Side-chain replacements in a minibinder for a mycobacterial DUF222 protein

The starting design is a 78-residue helical minibinder that lays its second and third helices, and the loop between them, against a largely helical surface. Its target is a DUF222 domain-containing protein from Mycobacterium, possibly just one domain of it. Every structure and binding effect here is computed rather than measured.

Target sequence: MTTSPEQREPVNIDDDVAFITEQMERLKELGDRDGTGNILDDEDVYDLSVRWGTALAGRLPRIAHYSATGALTDCDEHRFQSLCDGLRELSPLIERFKLTHPDLAGCPDTRANGRHRQKKPAAKRRRLLAR

Starting binder sequence: SEEEEEEILAKQFQSFINILEELAKKTKSKKARKRLERHIKFLKKEFGYLDFPEFKKKFLEELKKFAKKYIESILKEQ

Predicted structure:
Amino acid sequence: MTTSPEQREPVNIDDDVAFITEQMERLKELGDRDGTGNILDDEDVYDLSVRWGTALAGRLPRIAHYSATGALTDCDEHRFQSLCDGLRELSPLIERFKLTHPDLAGCPDTRANGRHRQKKPAAKRRRLLAR
Amino acid sequence: SEEEEEEILAKQFQSFINILEELAKKTKSKKARKRLERHIKFLKKEFGYLDFPEFKKKFLEELKKFAKKYIESILKEQ
């Protein structure tokens, strides 16, 4: 019996990326059809709503979890960033079709360096915490 | 423990799936039944895919919000 030091199996996000990308493409296609005056099938919008809301809410937080714990390769971090950027750009379509908004809080911000930062006096904002 | 929480979540999910399967038995439209069966298969796949109880919990919360509208839509197609 041979025992070798085993690297922990890397987290595989290929399926997550493919699934989210597919739903984003379906949303764009729906937006194009609506914008050209074509009749939209309510079943197509509804089917996208199911896939978008229940699975995307689970899969995107899964990628974000592994990003936060350092389990993604550099290549997969880039793919994750691209997904997040694409989802931000789709916000008008997401809202137009009344889809569940993905949770983007764990997504990286492409503006990492501060040379684009405005120097603003910080207005004191106290957030009142209920409970 | 996490194992106990995962079993609780799996039981909750199965209870919801049982409701959908009962609805599929009662649906007279063949088109609506097949659509519901595809959704049940999809939901089972996604629930089994999620690694941690926290993700399964978020999935169930979204499913709960969605379920009333979904069931009403299927009933109207009859």

At one end of the interface, the binder's Lys31 and Arg35 face an acidic patch formed by the target's Glu43 and Asp47. In the middle, binder phenylalanines cover the target's Phe19, Val50 and Thr54. At the other end, the binder's Tyr49, Asp51 and Phe55 gather around the target's Arg62.

Each candidate makes replacements in the binder and is compared with the parent, the best design so far.

1. Phenylalanine 42, in helix 2, rests against the target's Phe19, Arg51 and Ala55. Does changing it to leucine weaken or strengthen the predicted association? Result: It does neither, and the parent stays. Leucine still reaches the target's Phe19 and Arg51, though not Ala55, so an aromatic ring seems dispensable here.

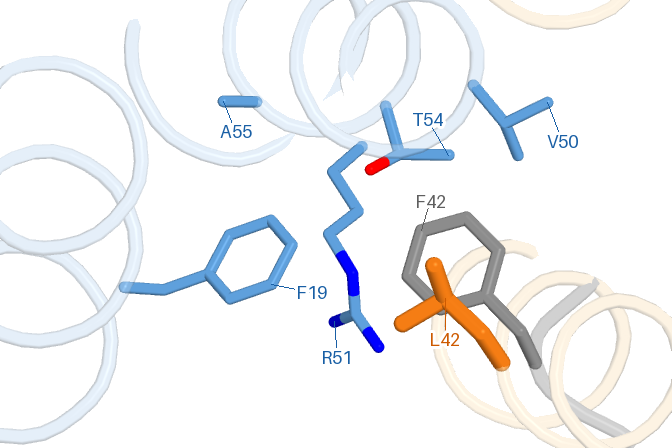
Phenylalanine 42 to leucine beside the target's Phe19, Arg51 and Ala55, with the old side chain gray, the new one orange and target residues blue. These views use one predicted model apiece and draw its polar contacts as dashes; the text goes by what most predictions agree on, which may be fewer bonds.

2. Glutamate 46 in helix 2 pairs with the target's Arg59, loop phenylalanine 52 touches its Tyr66, and glutamate 62 in helix 3 meets its Ala57. With the first two changed to proline and the third to glutamine, does the binder hold on as well as before? Result: No, the predicted hold is far poorer, and no reliable bound arrangement emerges. Proline lacks a backbone hydrogen-bond donor and may disrupt helix 2, but the three effects cannot be separated.

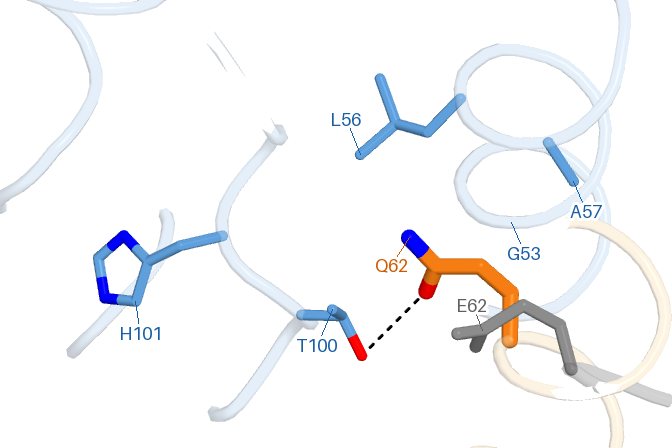
Glutamate 62 to glutamine, near the target's Gly53, Ala57 and Thr100.

3. Does phenylalanine 52 to lysine alone, at that loop contact with the target's Tyr66, reduce the hold? Result: No, the predicted hold becomes firmer, and this candidate becomes the parent. Lysine lies against both His65 and Tyr66 of the target. Its flexible chain and charged tip may suit this polar, aromatic edge better than a rigid ring.

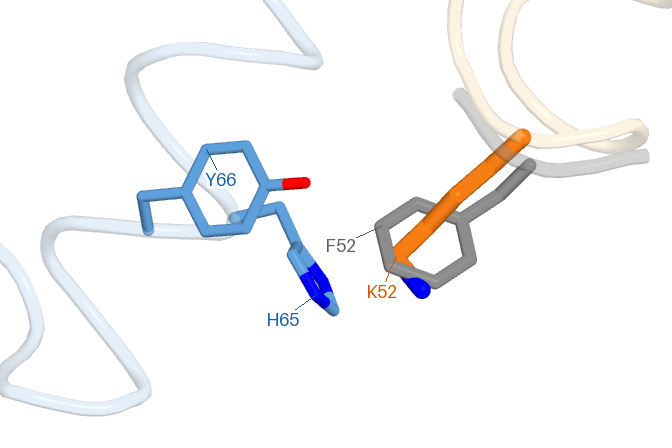
Phenylalanine 52 to lysine, with the target's His65 and Tyr66.

4. Arginine 35 in helix 2 forms a salt bridge with the target's Glu43, and serine 73 in helix 3 touches its Tyr46. Do arginine 35 to asparagine and serine 73 to arginine together weaken or strengthen the association? Result: They strengthen it in the prediction, and both are carried forward. Asn35 only grazes the target's Glu43, while Arg73 takes up that salt bridge and also lies along Tyr46. Helix 3 may be a better place from which to supply the charge, though neither replacement is tested alone.

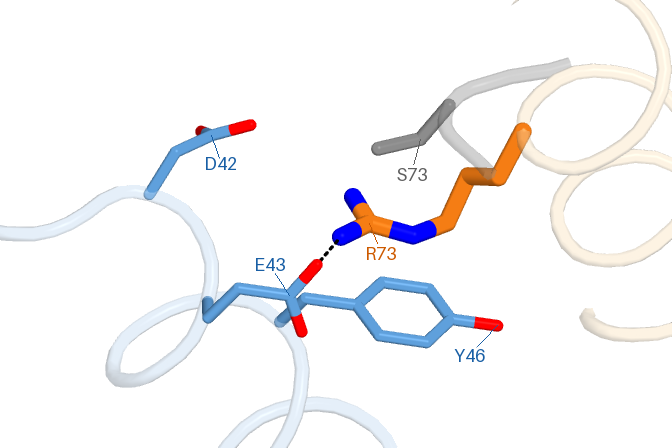
Serine 73 to arginine, with the target's Asp42, Glu43 and Tyr46.

5. Tyrosine 49, at the end of helix 2, hydrogen-bonds to the target's Asp16 and Arg62 and leans on Arg59. With tyrosine 49 to leucine, does the binder hold on as well? Result: No, it is predicted to hold less well. Leucine merely brushes the two arginines, and the binder's Asp51 loses its bonds to the target's Arg62 and Tyr66. The tyrosine's reach and hydroxyl probably help organize this polar cluster.

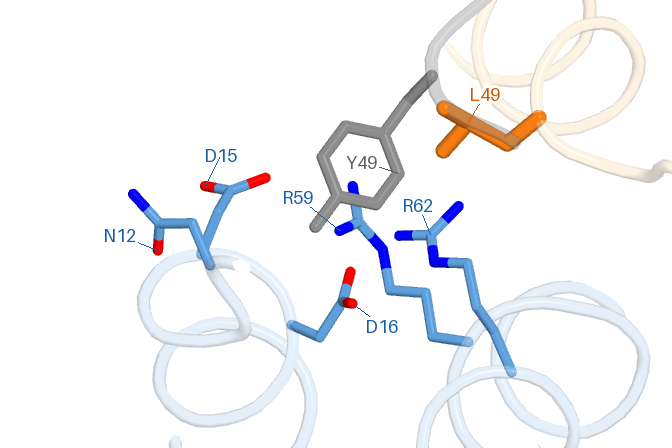
Tyrosine 49 to leucine, with the target's Asp16, Arg59 and Arg62.

6. Alanine 32, in helix 2, has no lasting contact with the target. Does alanine 32 to arginine reduce the hold? Result: No, the predicted hold is about the same, and the parent is kept. Arginine gains a salt bridge to the target's Glu43. That acid already pairs with the binder's Arg73, so another partner may add little.

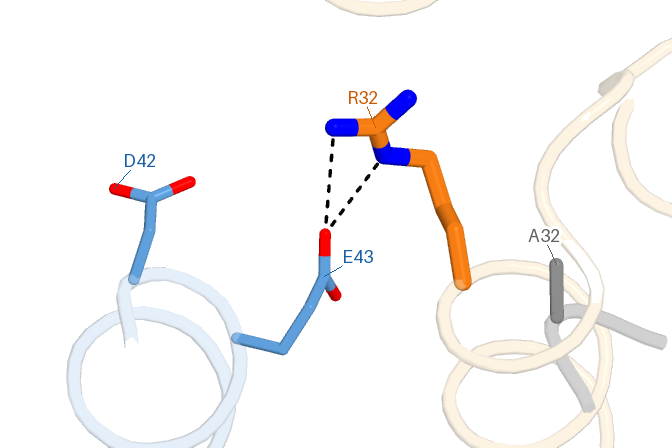
Alanine 32 to arginine, with the target's Asp42 and Glu43.

7. In helix 3, phenylalanine 55 covers the target's Pro61, Arg62 and His65, while glutamate 62 lies across Gly53, Thr54 and Ala57 and hydrogen-bonds to Thr100. Do phenylalanine 55 to tyrosine and glutamate 62 to alanine weaken or strengthen the association? Result: They greatly weaken the predicted association. The tyrosine misses the target's His65, and the alanine retains only Thr54. A poorly accommodated hydroxyl, the shortened side chain, or both could be responsible.

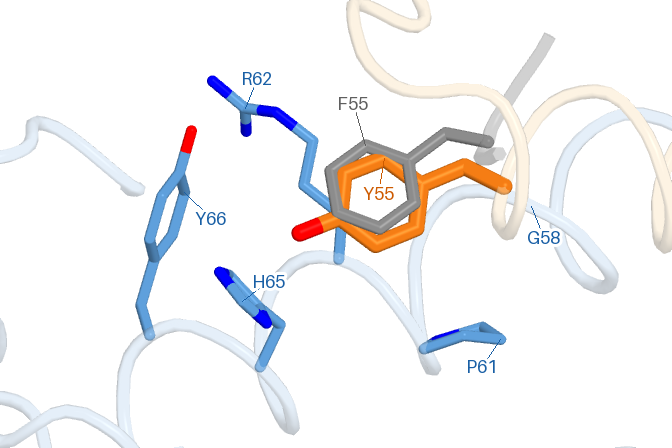
Phenylalanine 55 to tyrosine, with the target's Pro61, Arg62 and His65.

8. Leucine 43, in helix 2, just reaches the target's Thr54. With leucine 43 to phenylalanine, does the binder hold on as well? Result: Yes, and even better by prediction, so this is the new parent. The ring settles on the target's Val50, plausibly covering a nonpolar spot that leucine leaves open.

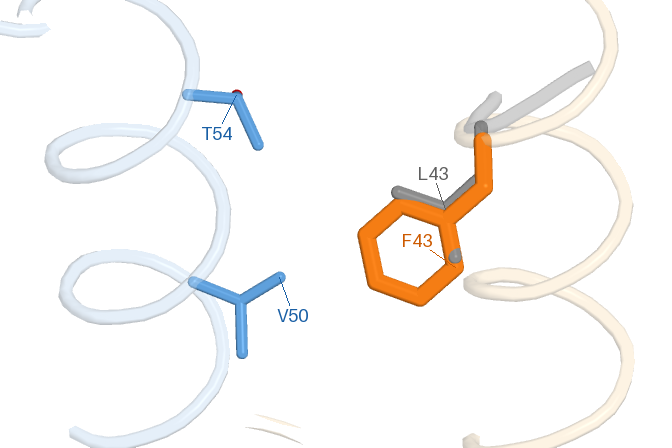
Leucine 43 to phenylalanine, with the target's Val50 and Thr54.

9. In this parent, tyrosine 49 touches the target's Asp15 as well as Asp16, Arg59 and Arg62. Does tyrosine 49 to leucine reduce the hold in this setting? Result: Yes, the predicted hold is greatly reduced. Leucine makes only glancing contact with the target's Asp15 and Arg59 and cannot supply the hydrogen bonds. Seeing a loss in two different parents supports a real preference for tyrosine in the model.

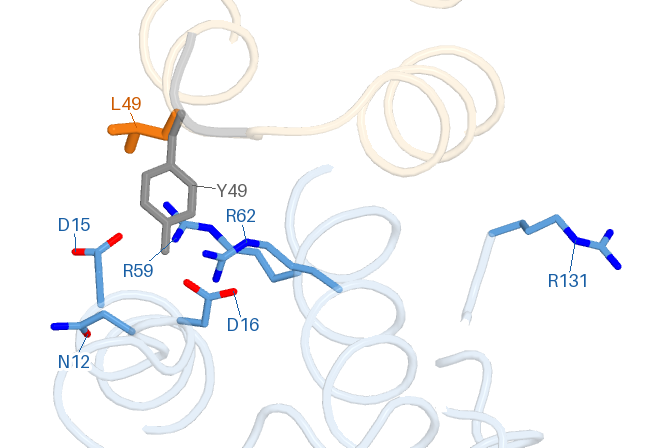
Tyrosine 49 to leucine, with the target's Asp15, Asp16, Arg59 and Arg62.

10. Glutamate 46, tyrosine 49 and phenylalanine 55 together engage the target's stretch from Arg59 to Tyr66. Does changing them to valine, leucine and leucine, respectively, weaken or strengthen the association? Result: It weakens it sharply in the prediction, leaving no dependable pose from which to read contacts. Leu49 is already unfavorable alone, and removing a charge and another ring nearby may compound the loss.

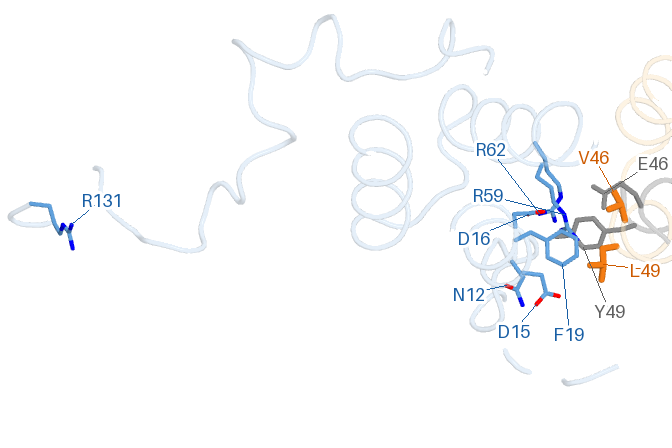
Tyrosine 49 to leucine and glutamate 46 to valine, with the target's Asp16, Phe19, Arg59 and Arg62.

11. Loop leucine 50 sits over the target's Gly58, and arginine 73 joins its Glu43 and Tyr46. With leucine 50 to threonine and arginine 73 to glutamine, does the binder hold on as well? Result: No, its predicted hold is much poorer. Neither new residue keeps a stable contact, and the binder's Asp51 loses the target's Arg62. Both ends of the interface suffer, so either replacement could be the main cause.

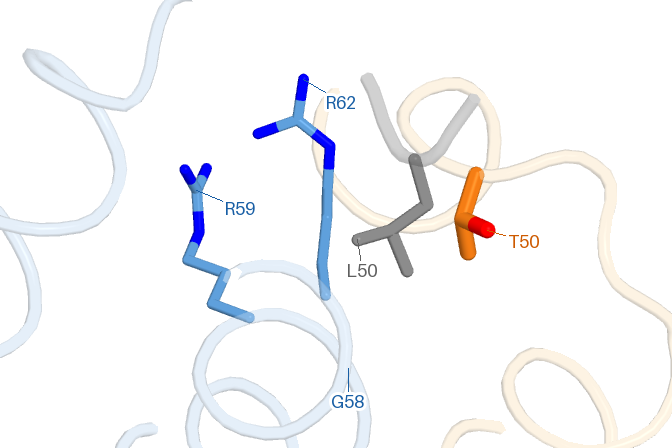
Leucine 50 to threonine, with the target's Gly58, Arg59 and Arg62.

12. Phenylalanines 43 and 66, in helices 2 and 3, both touch the target's Val50, while loop aspartate 51 bonds to its Arg62 and Tyr66. Do phenylalanine 43 to valine, aspartate 51 to glutamate and phenylalanine 66 to leucine reduce the hold? Result: Yes, the predicted hold drops steeply. Val43 falls out of contact, Glu51 preserves the aspartate's bonds, and Leu66 meets the target's Val50 and Gly53. Reduced central bulk is a reasonable suspect, consistent with candidate 8 but not isolated here.

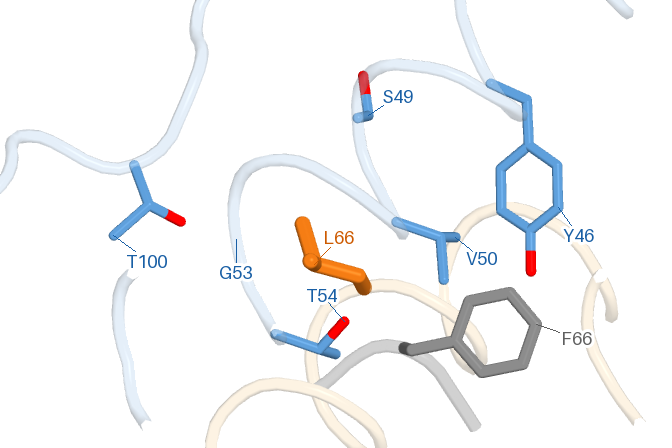
Phenylalanine 66 to leucine, with the target's Tyr46, Val50 and Gly53.

13. Lysine 31 in helix 2 touches the target's Glu43, and phenylalanine 55 spans its Pro61, Arg62, His65 and Tyr66. Do lysine 31 to alanine and phenylalanine 55 to threonine weaken or strengthen the association? Result: The computed association is far weaker. Alanine loses contact, and threonine only skims the target's Ala57 and Gly58. Losing the broad ring probably matters, although the missing positive charge may contribute too.

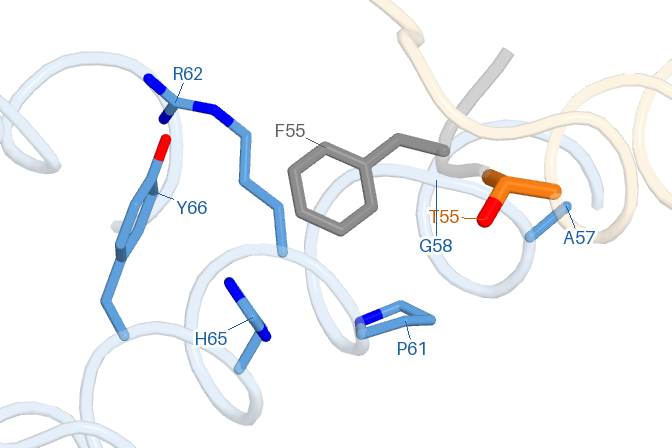
Phenylalanine 55 to threonine, with the target's Ala57, Gly58, Pro61, Arg62, His65 and Tyr66.

14. Glutamate 46 pairs with the target's Arg59, glutamate 62 bonds to its Thr100, and arginine 73 pairs with its Glu43. With these changed to serine, glutamine and methionine, respectively, does the binder hold on as well? Result: No, it holds less well in the model. Gln62 keeps the hydrogen bond and Met73 still touches the target's Tyr46, but the salt bridges from positions 46 and 73 vanish. Lost charge pairing is the likely explanation.

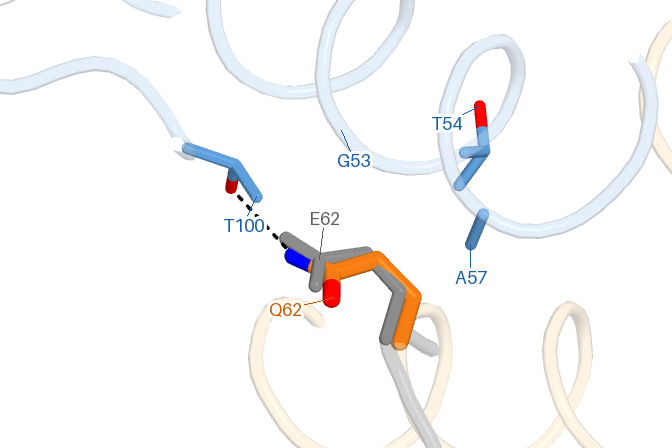
Glutamate 62 to glutamine, with the target's Gly53, Thr54, Ala57 and Thr100.

15. Does glutamate 46 to threonine alone, opposite the target's Arg59, reduce the hold? Result: Yes, the predicted hold is reduced. The short, neutral threonine hardly reaches that arginine and forms no salt bridge. This suggests the position needs length and negative charge, in line with the proline, valine and serine candidates, though threonine is also less comfortable in a helix.

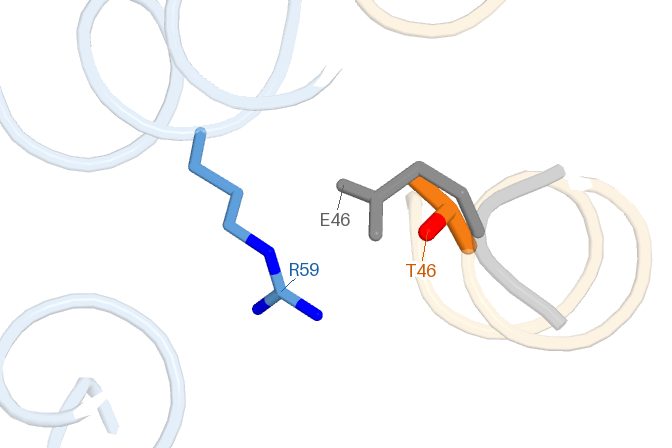
Glutamate 46 to threonine, with the target's Arg59.

16. Aspartate 51 bonds to the target's Arg62 and Tyr66, and arginine 73 meets its Glu43 and Tyr46. Do aspartate 51 to tryptophan and arginine 73 to serine weaken or strengthen the association? Result: They are predicted to weaken it severely. Tryptophan finds no steady partner, and serine only grazes the target's Tyr46. Giving up a salt bridge at each end probably loosens the whole binder, with each share unknown.

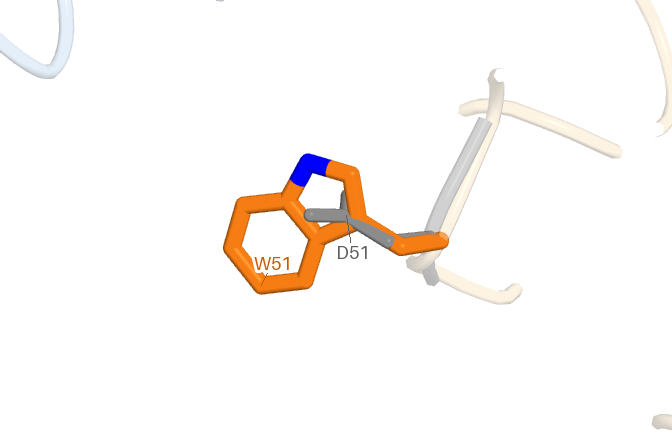
Aspartate 51 to tryptophan, with the old binder laid onto the new pose and no target residue near enough to draw.

17. Alanine 32 has no stable partner, phenylalanine 42 rests on the target's Phe19, Arg51 and Thr54, and lysine 69 in helix 3 brushes its Tyr46. With alanine 32 to arginine, phenylalanine 42 to aspartate and lysine 69 to glutamate, does the binder hold on as well? Result: Yes, and the predicted hold is better still, so all three enter the parent. The binder's Arg32 pairs with the target's Glu43, its Asp42 pairs with the target's Arg51, and its Glu69 hydrogen-bonds to the target's Tyr46. Arg32 alone makes little difference in an earlier parent, which hints at the new acids, but the gain belongs to the set.

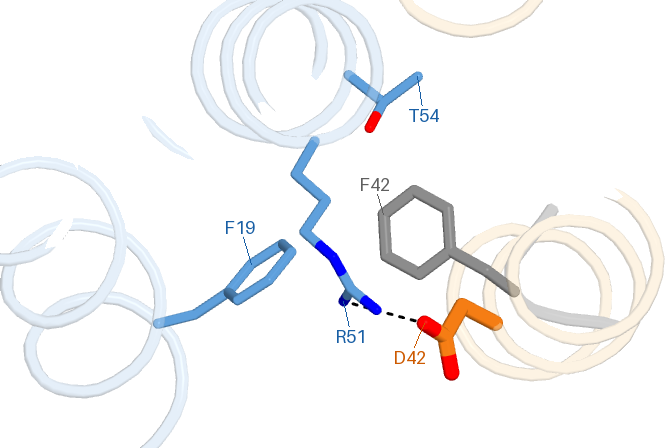
Phenylalanine 42 to aspartate, with the target's Phe19, Arg51 and Thr54.

18. Leucine 50 covers the target's Gly58, phenylalanine 66 spreads from its Tyr46 to Thr54, and arginine 73 now pairs with its Asp42 and Glu43. Do leucine 50 to valine, phenylalanine 66 to tyrosine and arginine 73 to methionine reduce the hold? Result: Yes, by a large predicted margin. Valine loses contact, and methionine keeps only the target's Tyr46. The new tyrosine hydrogen-bonds to the backbone of the target's Val50 but touches less of the surrounding helix. One new bond apparently cannot offset the combined losses.

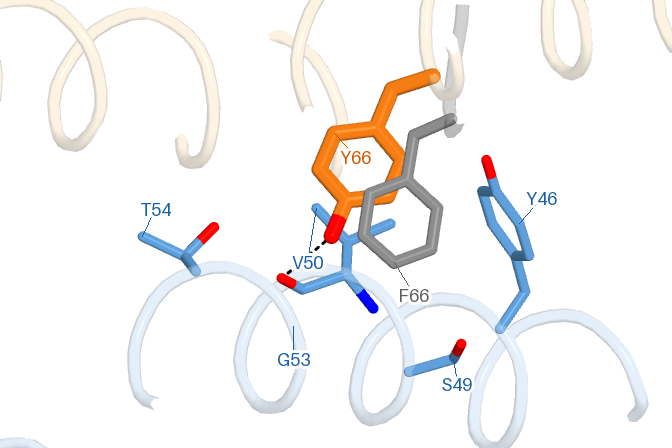
Phenylalanine 66 to tyrosine, with the target's Tyr46, Ser49, Val50, Gly53 and Thr54.

19. Leucine 50 lies on the target's Gly58, and glutamate 54 in helix 3 hydrogen-bonds to its His65. Does changing both to glutamine weaken or strengthen the association? Result: It weakens the predicted association. Gln50 still reaches the target's Gly58, but Gln54 loses its partner, and neighboring binder contacts with the target's Asp15, Arg59 and Arg62 thin out. Either a more polar cover for the glycine or the missing acid could explain this.

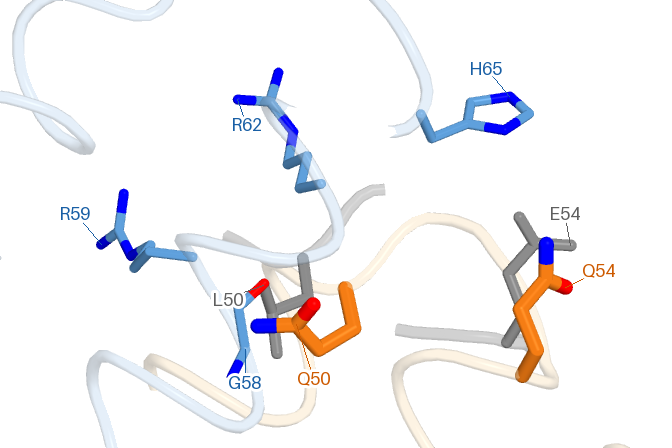
Leucine 50 to glutamine and glutamate 54 to glutamine, with the target's Gly58, Arg59, Arg62 and His65.

The best design overall is candidate 17, predicted to bind far better than the start, with a confidently modelled interface. It carries Arg32, Asn35, Asp42, Phe43, Lys52, Glu69 and Arg73.

Final binder sequence: SEEEEEEILAKQFQSFINILEELAKKTKSKKRRKNLERHIKDFKKEFGYLDKPEFKKKFLEELKKFAKEYIERILKEQ

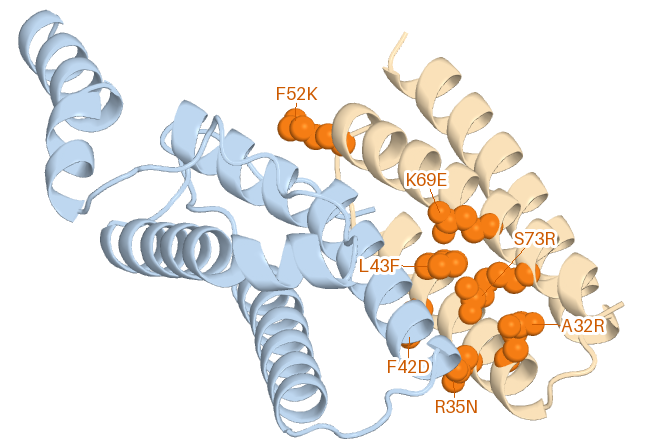
The final complex, with the target pale blue, the binder pale orange and side chains that differ from the start as orange spheres.

What does this target want from a binder? The predictions favor a nonpolar center flanked by matched charges. In the center, the binder's Phe43, Phe59 and Phe66 cover the target's Val50 and Thr54 region, and Leu50 lies over its Gly58. Around the target's Arg59 and Arg62, they favor an aromatic hydrogen-bonder at binder position 49, acids at 46 and 51, and phenylalanine at 55, with lysine at 52 beside the target's His65 and Tyr66. At the acidic end, they favor positive charge, notably Arg73, facing the target's Asp42 and Glu43. The binder's Asp42 and Glu69 fit the target's Arg51 and Tyr46.

The evidence is most direct for Phe43, Glu46, Tyr49 and Lys52, each tested by a single replacement, while the other preferences rest on grouped changes or modelled contacts. The predictions argue against shrinking the interface rings at 43, 49, 55 and 66, adding hydroxyls at 55 or 66, putting proline into helix 2, and neutralizing the charges at 46, 51 and 73.